Researcher: A leucine sits among small, polar and acidic loop residues at this site on a blue (type 1) copper domain-containing protein from Gemmatimonadota. We start from a 78-residue minibinder.

Target: MQRLLILTTALTALAACSEHSAPSGVGGTTVAVEDNRFTPQQLPIASGSTVTWQWRGGSLHNVTFDDGPTSTTQEDGQFQRQFTAAGTYPYHCTIHGLAMSGSVVVQ

Starting binder: GPSRVRYRFKSPAARRRFLRRARRQADYVRGRDALQAFRAIARKPSISAASLQTFIEILRREGRRNGRTRGLRVDLLQ

The predicted pose of the binder on its target:
Amino acid sequence: MQRLLILTTALTALAACSEHSAPSGVGGTTVAVEDNRFTPQQLPIASGSTVTWQWRGGSLHNVTFDDGPTSTTQEDGQFQRQFTAAGTYPYHCTIHGLAMSGSVVVQ
Amino acid sequence: GPSRVRYRFKSPAARRRFLRRARRQADYVRGRDALQAFRAIARKPSISAASLQTFIEILRREGRRNGRTRGLRVDLLQ
Repeated sequence: MQRLLILTTALTALAACSEHSAPSGVGGTTVAVEDNRFTPQQLPIASGSTVTWQWRGGSLHNVTFDDGPTSTTQEDGQFQRQFTAAGTYPYHCTIHGLAMSGSVVVQ
Repeated sequence: GPSRVRYRFKSPAARRRFLRRARRQADYVRGRDALQAFRAIARKPSISAASLQTFIEILRREGRRNGRTRGLRVDLLQ
């Protein structure tokens, strides 16, 4: 299993926007916190990646996960969370409810 | 998204009065989001129209959730 994953990772490094070529920095795993949505709404990432939420709107929002780690309520700035276990991690803004929701999909 | 126009307070005293009223309402509704929103507002010398409207919505929602509506006052710029 490990050898197949290593070979697949190396091969896809030639493709633009591949998850295997995603930068290890902030720019490749960023969610915009807008008024009143998360962009992209669903974010696929590799295990071990750090996601950065960047406030781009002018209003108050938060990033609230069902499983605990949660931003403060902010009108600007950013919030970061690292993900390791595979799975889907839904979150929402408690101010705007399920109409303002997203997810992180860890592979 | 909503307007980014920022309110300029008429004086430092007017800003202090606004913050006192806003803090009192955030404390009254006993909500996490209200207190955090107040802190975000208080660290800046002005407030956007969008953030003020959202703060009032937070006060109303958390007031309803916690049974704290009869004493809630949202005329914070008076």

Modeller: That leucine is the target's L60. All structures here are computed, and every shift in binding is a prediction, not a measurement. Each variant alters the binder and is compared with the template, the best design so far.

Researcher: Would A37->V be expected to raise or lower binding?

Modeller: Lower it, most likely. A37, in helix 2, rests against the target's L60. Branched valine may be too bulky there, though the variant has no reliable pose to confirm that.

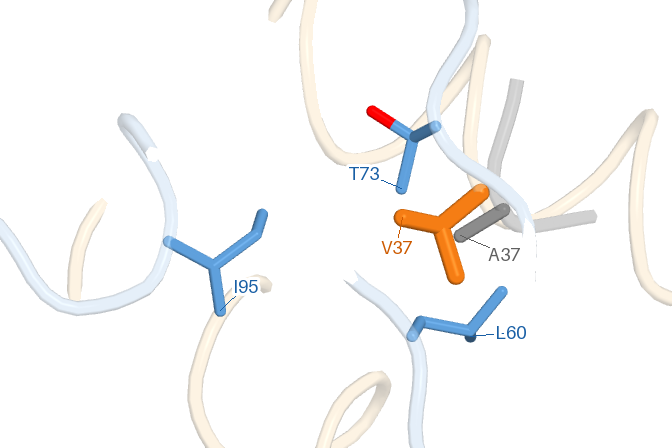
A37->V beside target L60, T73 and I95, with the old side chain gray, the new one orange and target residues blue. In every panel, a dashed line is a polar contact in that particular model; some don't hold up in repeat predictions, and the text doesn't count them.

Researcher: Could R4->H weaken the interaction?

Modeller: Unlikely; predicted binding stays similar. Loop residue R4 only grazes the target's G57, while histidine hydrogen-bonds to target D35 and the G58 backbone. These new contacts bring no clear gain, so the template stands.

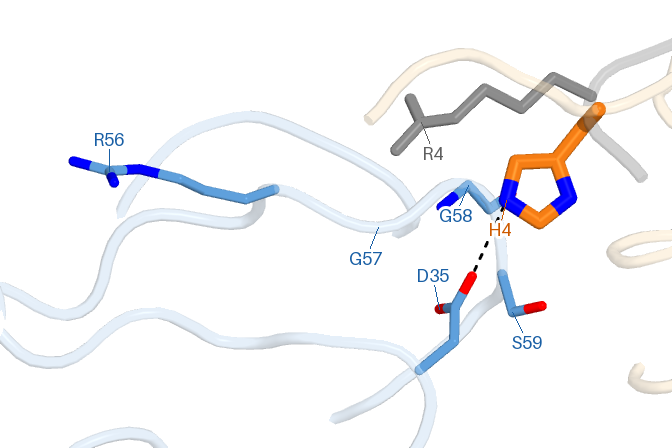
R4->H near target D35, G57, G58 and S59.

Researcher: Which direction does binding move with D33->K/R61->E?

Modeller: Downward, in the prediction. D33 in helix 2 hydrogen-bonds to the target's T94, and R61 in helix 3 to the backbone of target T94 and I95. Glutamate cannot replace arginine as a donor to backbone carbonyls, but with both charges reversed and no dependable pose, either change could be responsible.

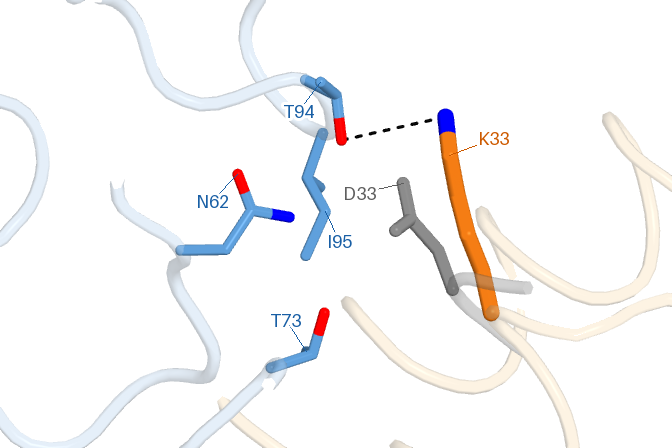
D33->K near target N62, T73, T94 and I95.

Researcher: How does binding shift, if at all, with R32->Y/S51->L?

Modeller: It is predicted to fall sharply. R32 in helix 2 hardly meets the target, whereas S51 in helix 3 hydrogen-bonds to the target's G58 backbone and E75. Leucine's side chain cannot make such bonds, a plausible cause, though it is not isolated and the pose is uncertain.

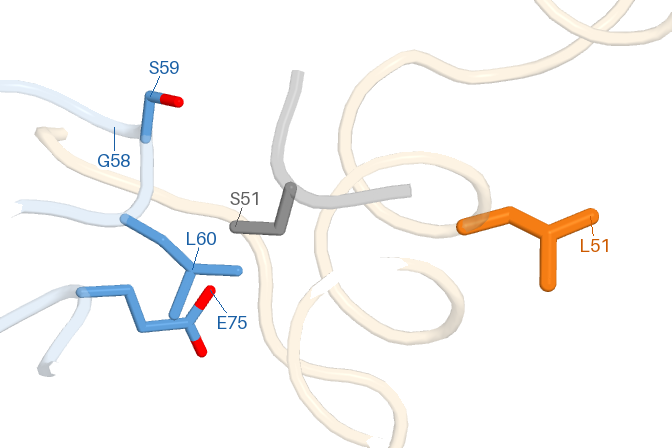
S51->L, laid onto the earlier pose, with target G58, S59, L60 and E75.

Researcher: Should G1->P/K44->F raise or lower binding?

Modeller: Lower it greatly, the prediction says. G1, at the chain's tip, has no lasting contact, but loop residue K44 forms salt bridges with the target's E75 and D76. Losing that positive charge is the likelier culprit, although no trustworthy pose emerges.

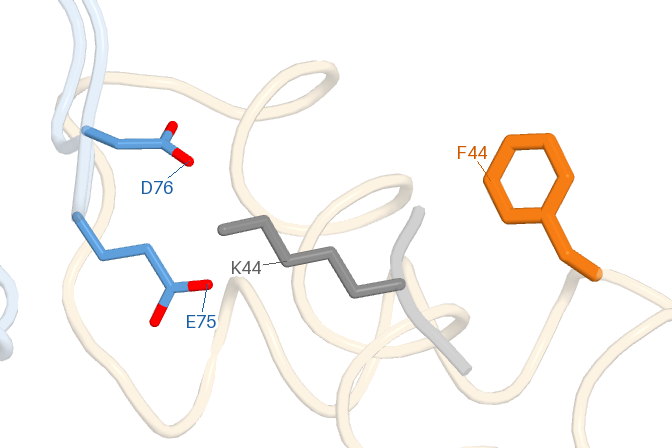
K44->F, laid onto the earlier pose, with target E75 and D76.

Researcher: Might F38->Y/S51->N weaken the interaction?

Modeller: Unlikely; it is expected to strengthen it, and this becomes the template. Position 38, in helix 2, makes no consistent contact either way. N51 keeps serine's bonds to target G58 and E75, adds one to the L60 backbone and lies against S59. An amide, both donor and acceptor, seems to suit this loop, though Y38 may contribute. The gain comes despite the binder's R6, S48 and T54 each losing a polar contact.

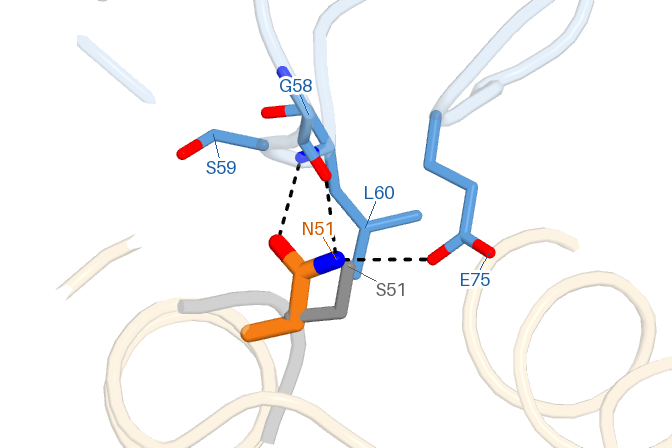
S51->N with target G58, S59, L60 and E75.

Researcher: Which way does binding go with R32->E?

Modeller: Nowhere; the prediction stays flat and the template is kept. R32 now hydrogen-bonds to the target's S71 backbone, and glutamate gives that up. Elsewhere, binder R6 regains a salt bridge with target E75 and binder D33 loses a bond to target T73, so the effects may cancel.

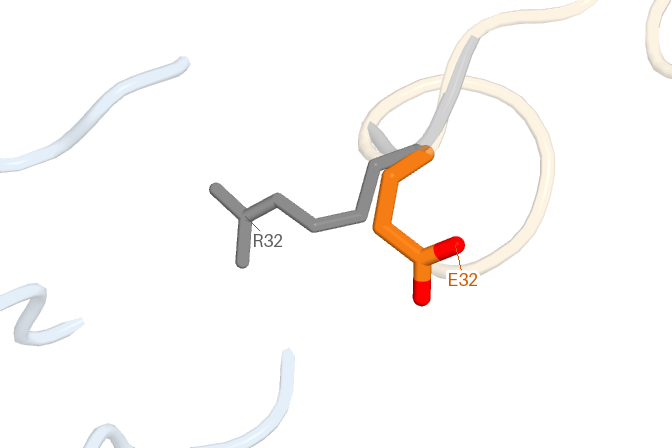
R32->E, with the old binder laid onto the new pose and no target residue near enough to draw.

Researcher: Can you tell me how binding shifts with D33->L/R61->L?

Modeller: It shifts far downward in the model, leaving no credible pose. In this template D33 hydrogen-bonds to the target's N62, T73 and T94, while R61 holds the T94 and I95 backbone. Leucines offer none of these bonds, so the target's hydrophobic I95 alone apparently cannot anchor them.

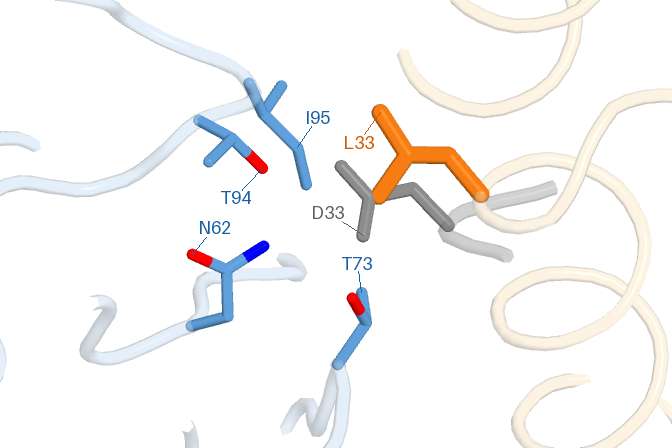
D33->L near target N62, T73, T94 and I95.

Researcher: Would D33->E raise or lower binding?

Modeller: Lower it, most likely. Glutamate keeps the same hydrogen-bond partners, but binder Q36 stops packing against target T73, and binder R61 against target I95. The extra methylene may push the surfaces apart, suggesting that length matters as well as charge.

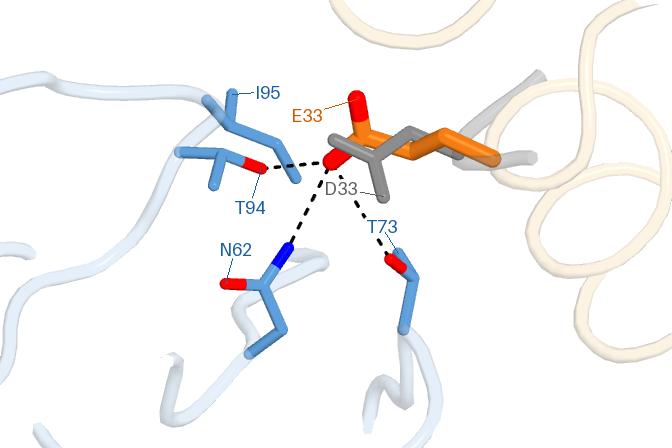
D33->E with target N62, T73, T94 and I95.

Researcher: Could R4->H weaken binding on the present template?

Modeller: Unlikely; it should strengthen it, and the change is carried forward. R4 has no stable contact here. In a shifted pose, H4 hydrogen-bonds to the target's D35 and S59 and lies against G58 and S59, while binder R6 pairs with target E75. The same change was neutral before Y38 and N51 arrived, so its value seems to depend on context.

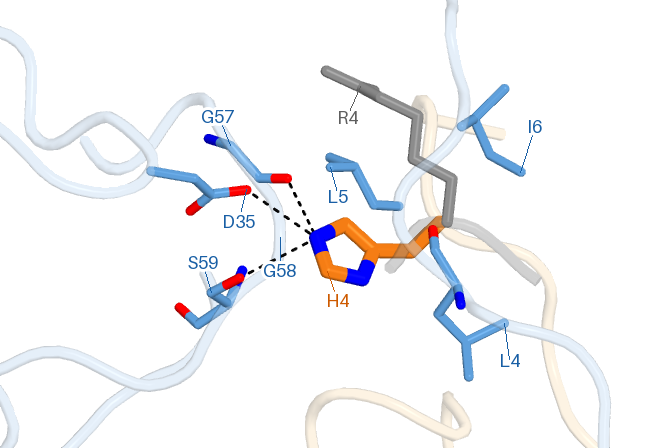
R4->H with target D35, G58 and S59, the old binder laid onto the new pose.

Researcher: Where does binding move with R6->K?

Modeller: Downward, by the prediction. Loop residue R6 forms a salt bridge with the target's E75, which lysine fails to keep, perhaps because it is shorter and lacks arginine's broad charged tip. Binder H4 also loses its bond to the target's S59 backbone.

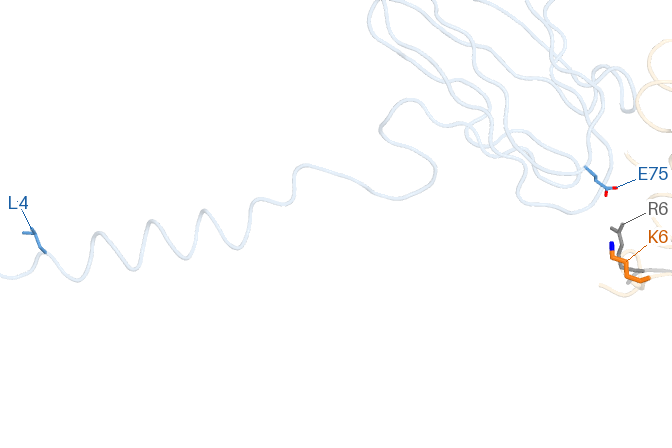
R6->K near target L4 and E75.

Researcher: Does binding shift with D27->A/I58->V?

Modeller: It shifts upward in the model, giving a new template. Position 27, in helix 1, has no regular contact before or after. V58 in helix 3 packs against the target's I95 as isoleucine does, and binder D33 now meets I95 too. The smaller side chain may allow a closer fit, or alanine may steady its helix; this variant cannot separate the two.

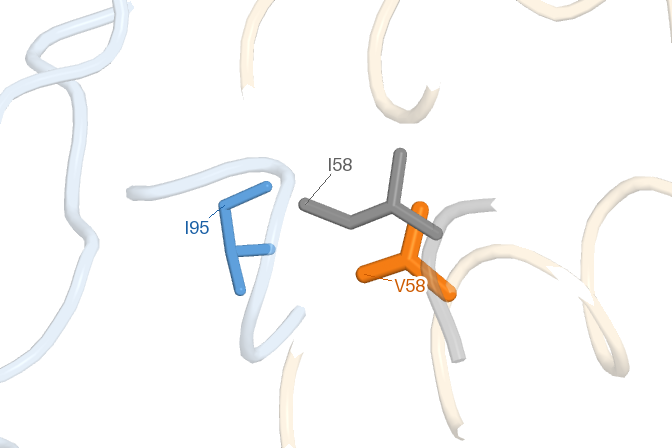
I58->V beside target I95.

Researcher: Is D33->E/A40->S expected to raise or lower binding?

Modeller: Lower it, and by a wide margin. D33 bonds to the target's T94 and nestles against I95, whereas E33 bonds to T73 instead. Position 40 in helix 2 goes from slight contact to a hydrogen bond with target E75. The pose shifts, and although new contacts form, binder H4 loses bonds to target D35 and S59. Glutamate was already unfavorable alone, but serine may add to the loss.

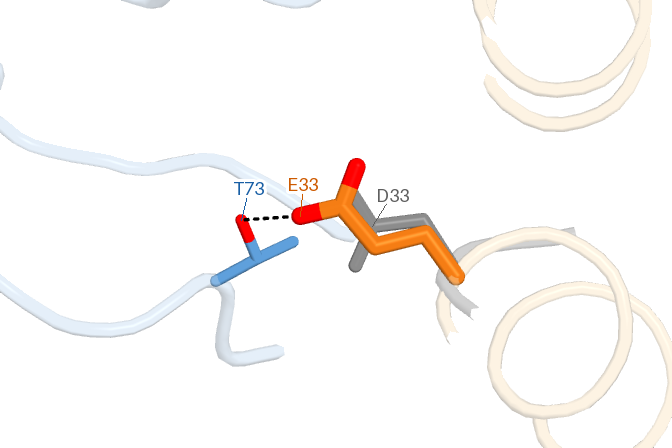
D33->E near target T73, the old binder laid onto the new pose.

Researcher: Could R21->K weaken the interaction?

Modeller: Unlikely; it should stay similar, and the template stands. Neither residue engages the target from this spot in helix 1, and the charge is preserved.

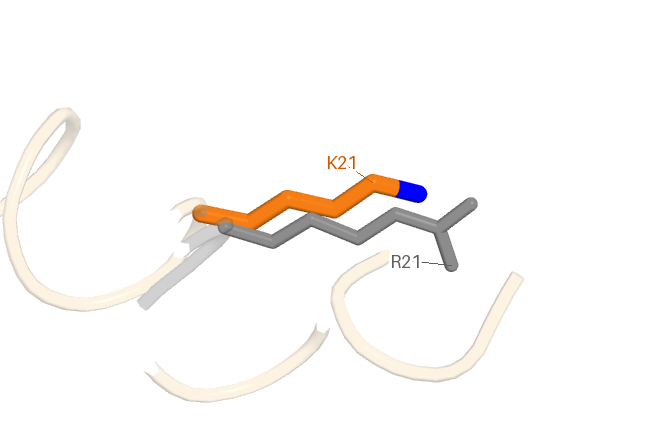
R21->K, with no target residue near enough to draw.

Researcher: Which direction does binding take with R61->Y?

Modeller: Steeply downward, as modelled. Arginine's hydrogen bonds to the target's T94 and I95 backbone vanish, and tyrosine finds no lasting contact. A salt bridge gained between binder K44 and target E75 does not compensate. This isolates position 61, which appears to need a long, flexible donor.

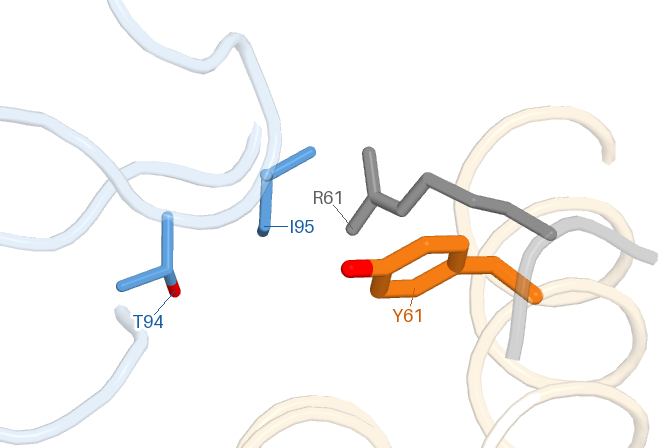
R61->Y near target T94 and I95.

Researcher: How does binding shift, if at all, with Q36->R/K44->R?

Modeller: It is predicted to drop a long way. Q36 in helix 2 bonds to both side chain and backbone of the target's T73, and K44 sits at target E75 and D76. The variant binds in a different pose: R36 keeps the backbone bond and pairs with target E75, while R44 moves to target D35, G57 and S59. New salt bridges apparently do not replace the original fit, though neither change can be blamed alone.

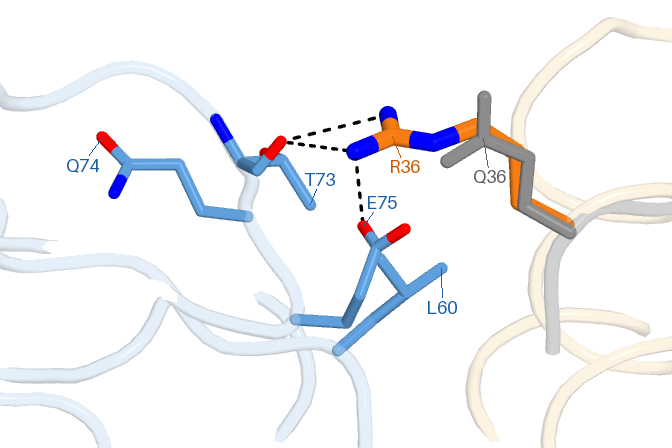
Q36->R with target L60, T73 and E75, the old binder laid onto the new pose.

Researcher: Which design is best overall?

Modeller: The one carrying R4->H/D27->A/F38->Y/S51->N/I58->V. Its predicted binding is far better than the start's, and its interface is modelled with confidence.

Final binder: GPSHVRYRFKSPAARRRFLRRARRQAAYVRGRDALQAYRAIARKPSISAANLQTFIEVLRREGRRNGRTRGLRVDLLQ

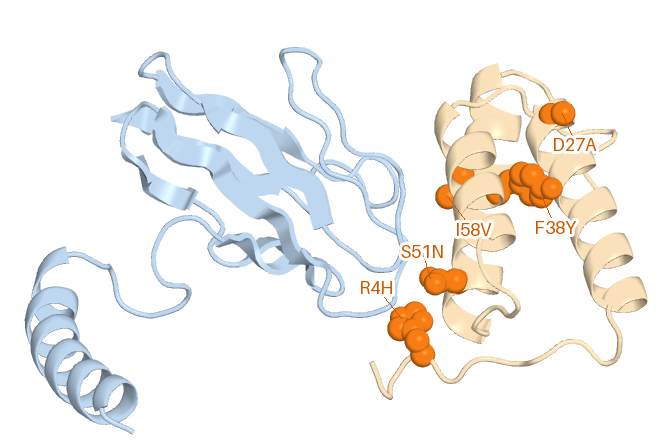
The final complex, with the target pale blue, the binder pale orange and side chains that differ from the start as orange spheres.

Researcher: What does this target want from a binder?

Modeller: The predictions favor polar side chains of the right length around modest hydrophobic contacts. The target's loop from G58 to L60, with nearby D35, suits the binder's hydrogen-bonding H4 and N51. Target E75 and D76 take positive partners, binder R6 and K44, and target T73 takes bonds from binder Q36 and R43. Target T94 and I95 suit a short acid at binder position 33, arginine at 61 and a compact hydrophobe such as valine at 58. Beside target L60, the binder's small A37 and T54 are retained.

The predictions argue against enlarging binder positions 33 or 37 and, with less certainty for the paired changes, against hydrophobic replacements at 33, 44, 51 or 61. Even a swap that keeps the charge, such as D33->E or R6->K, can cost predicted binding.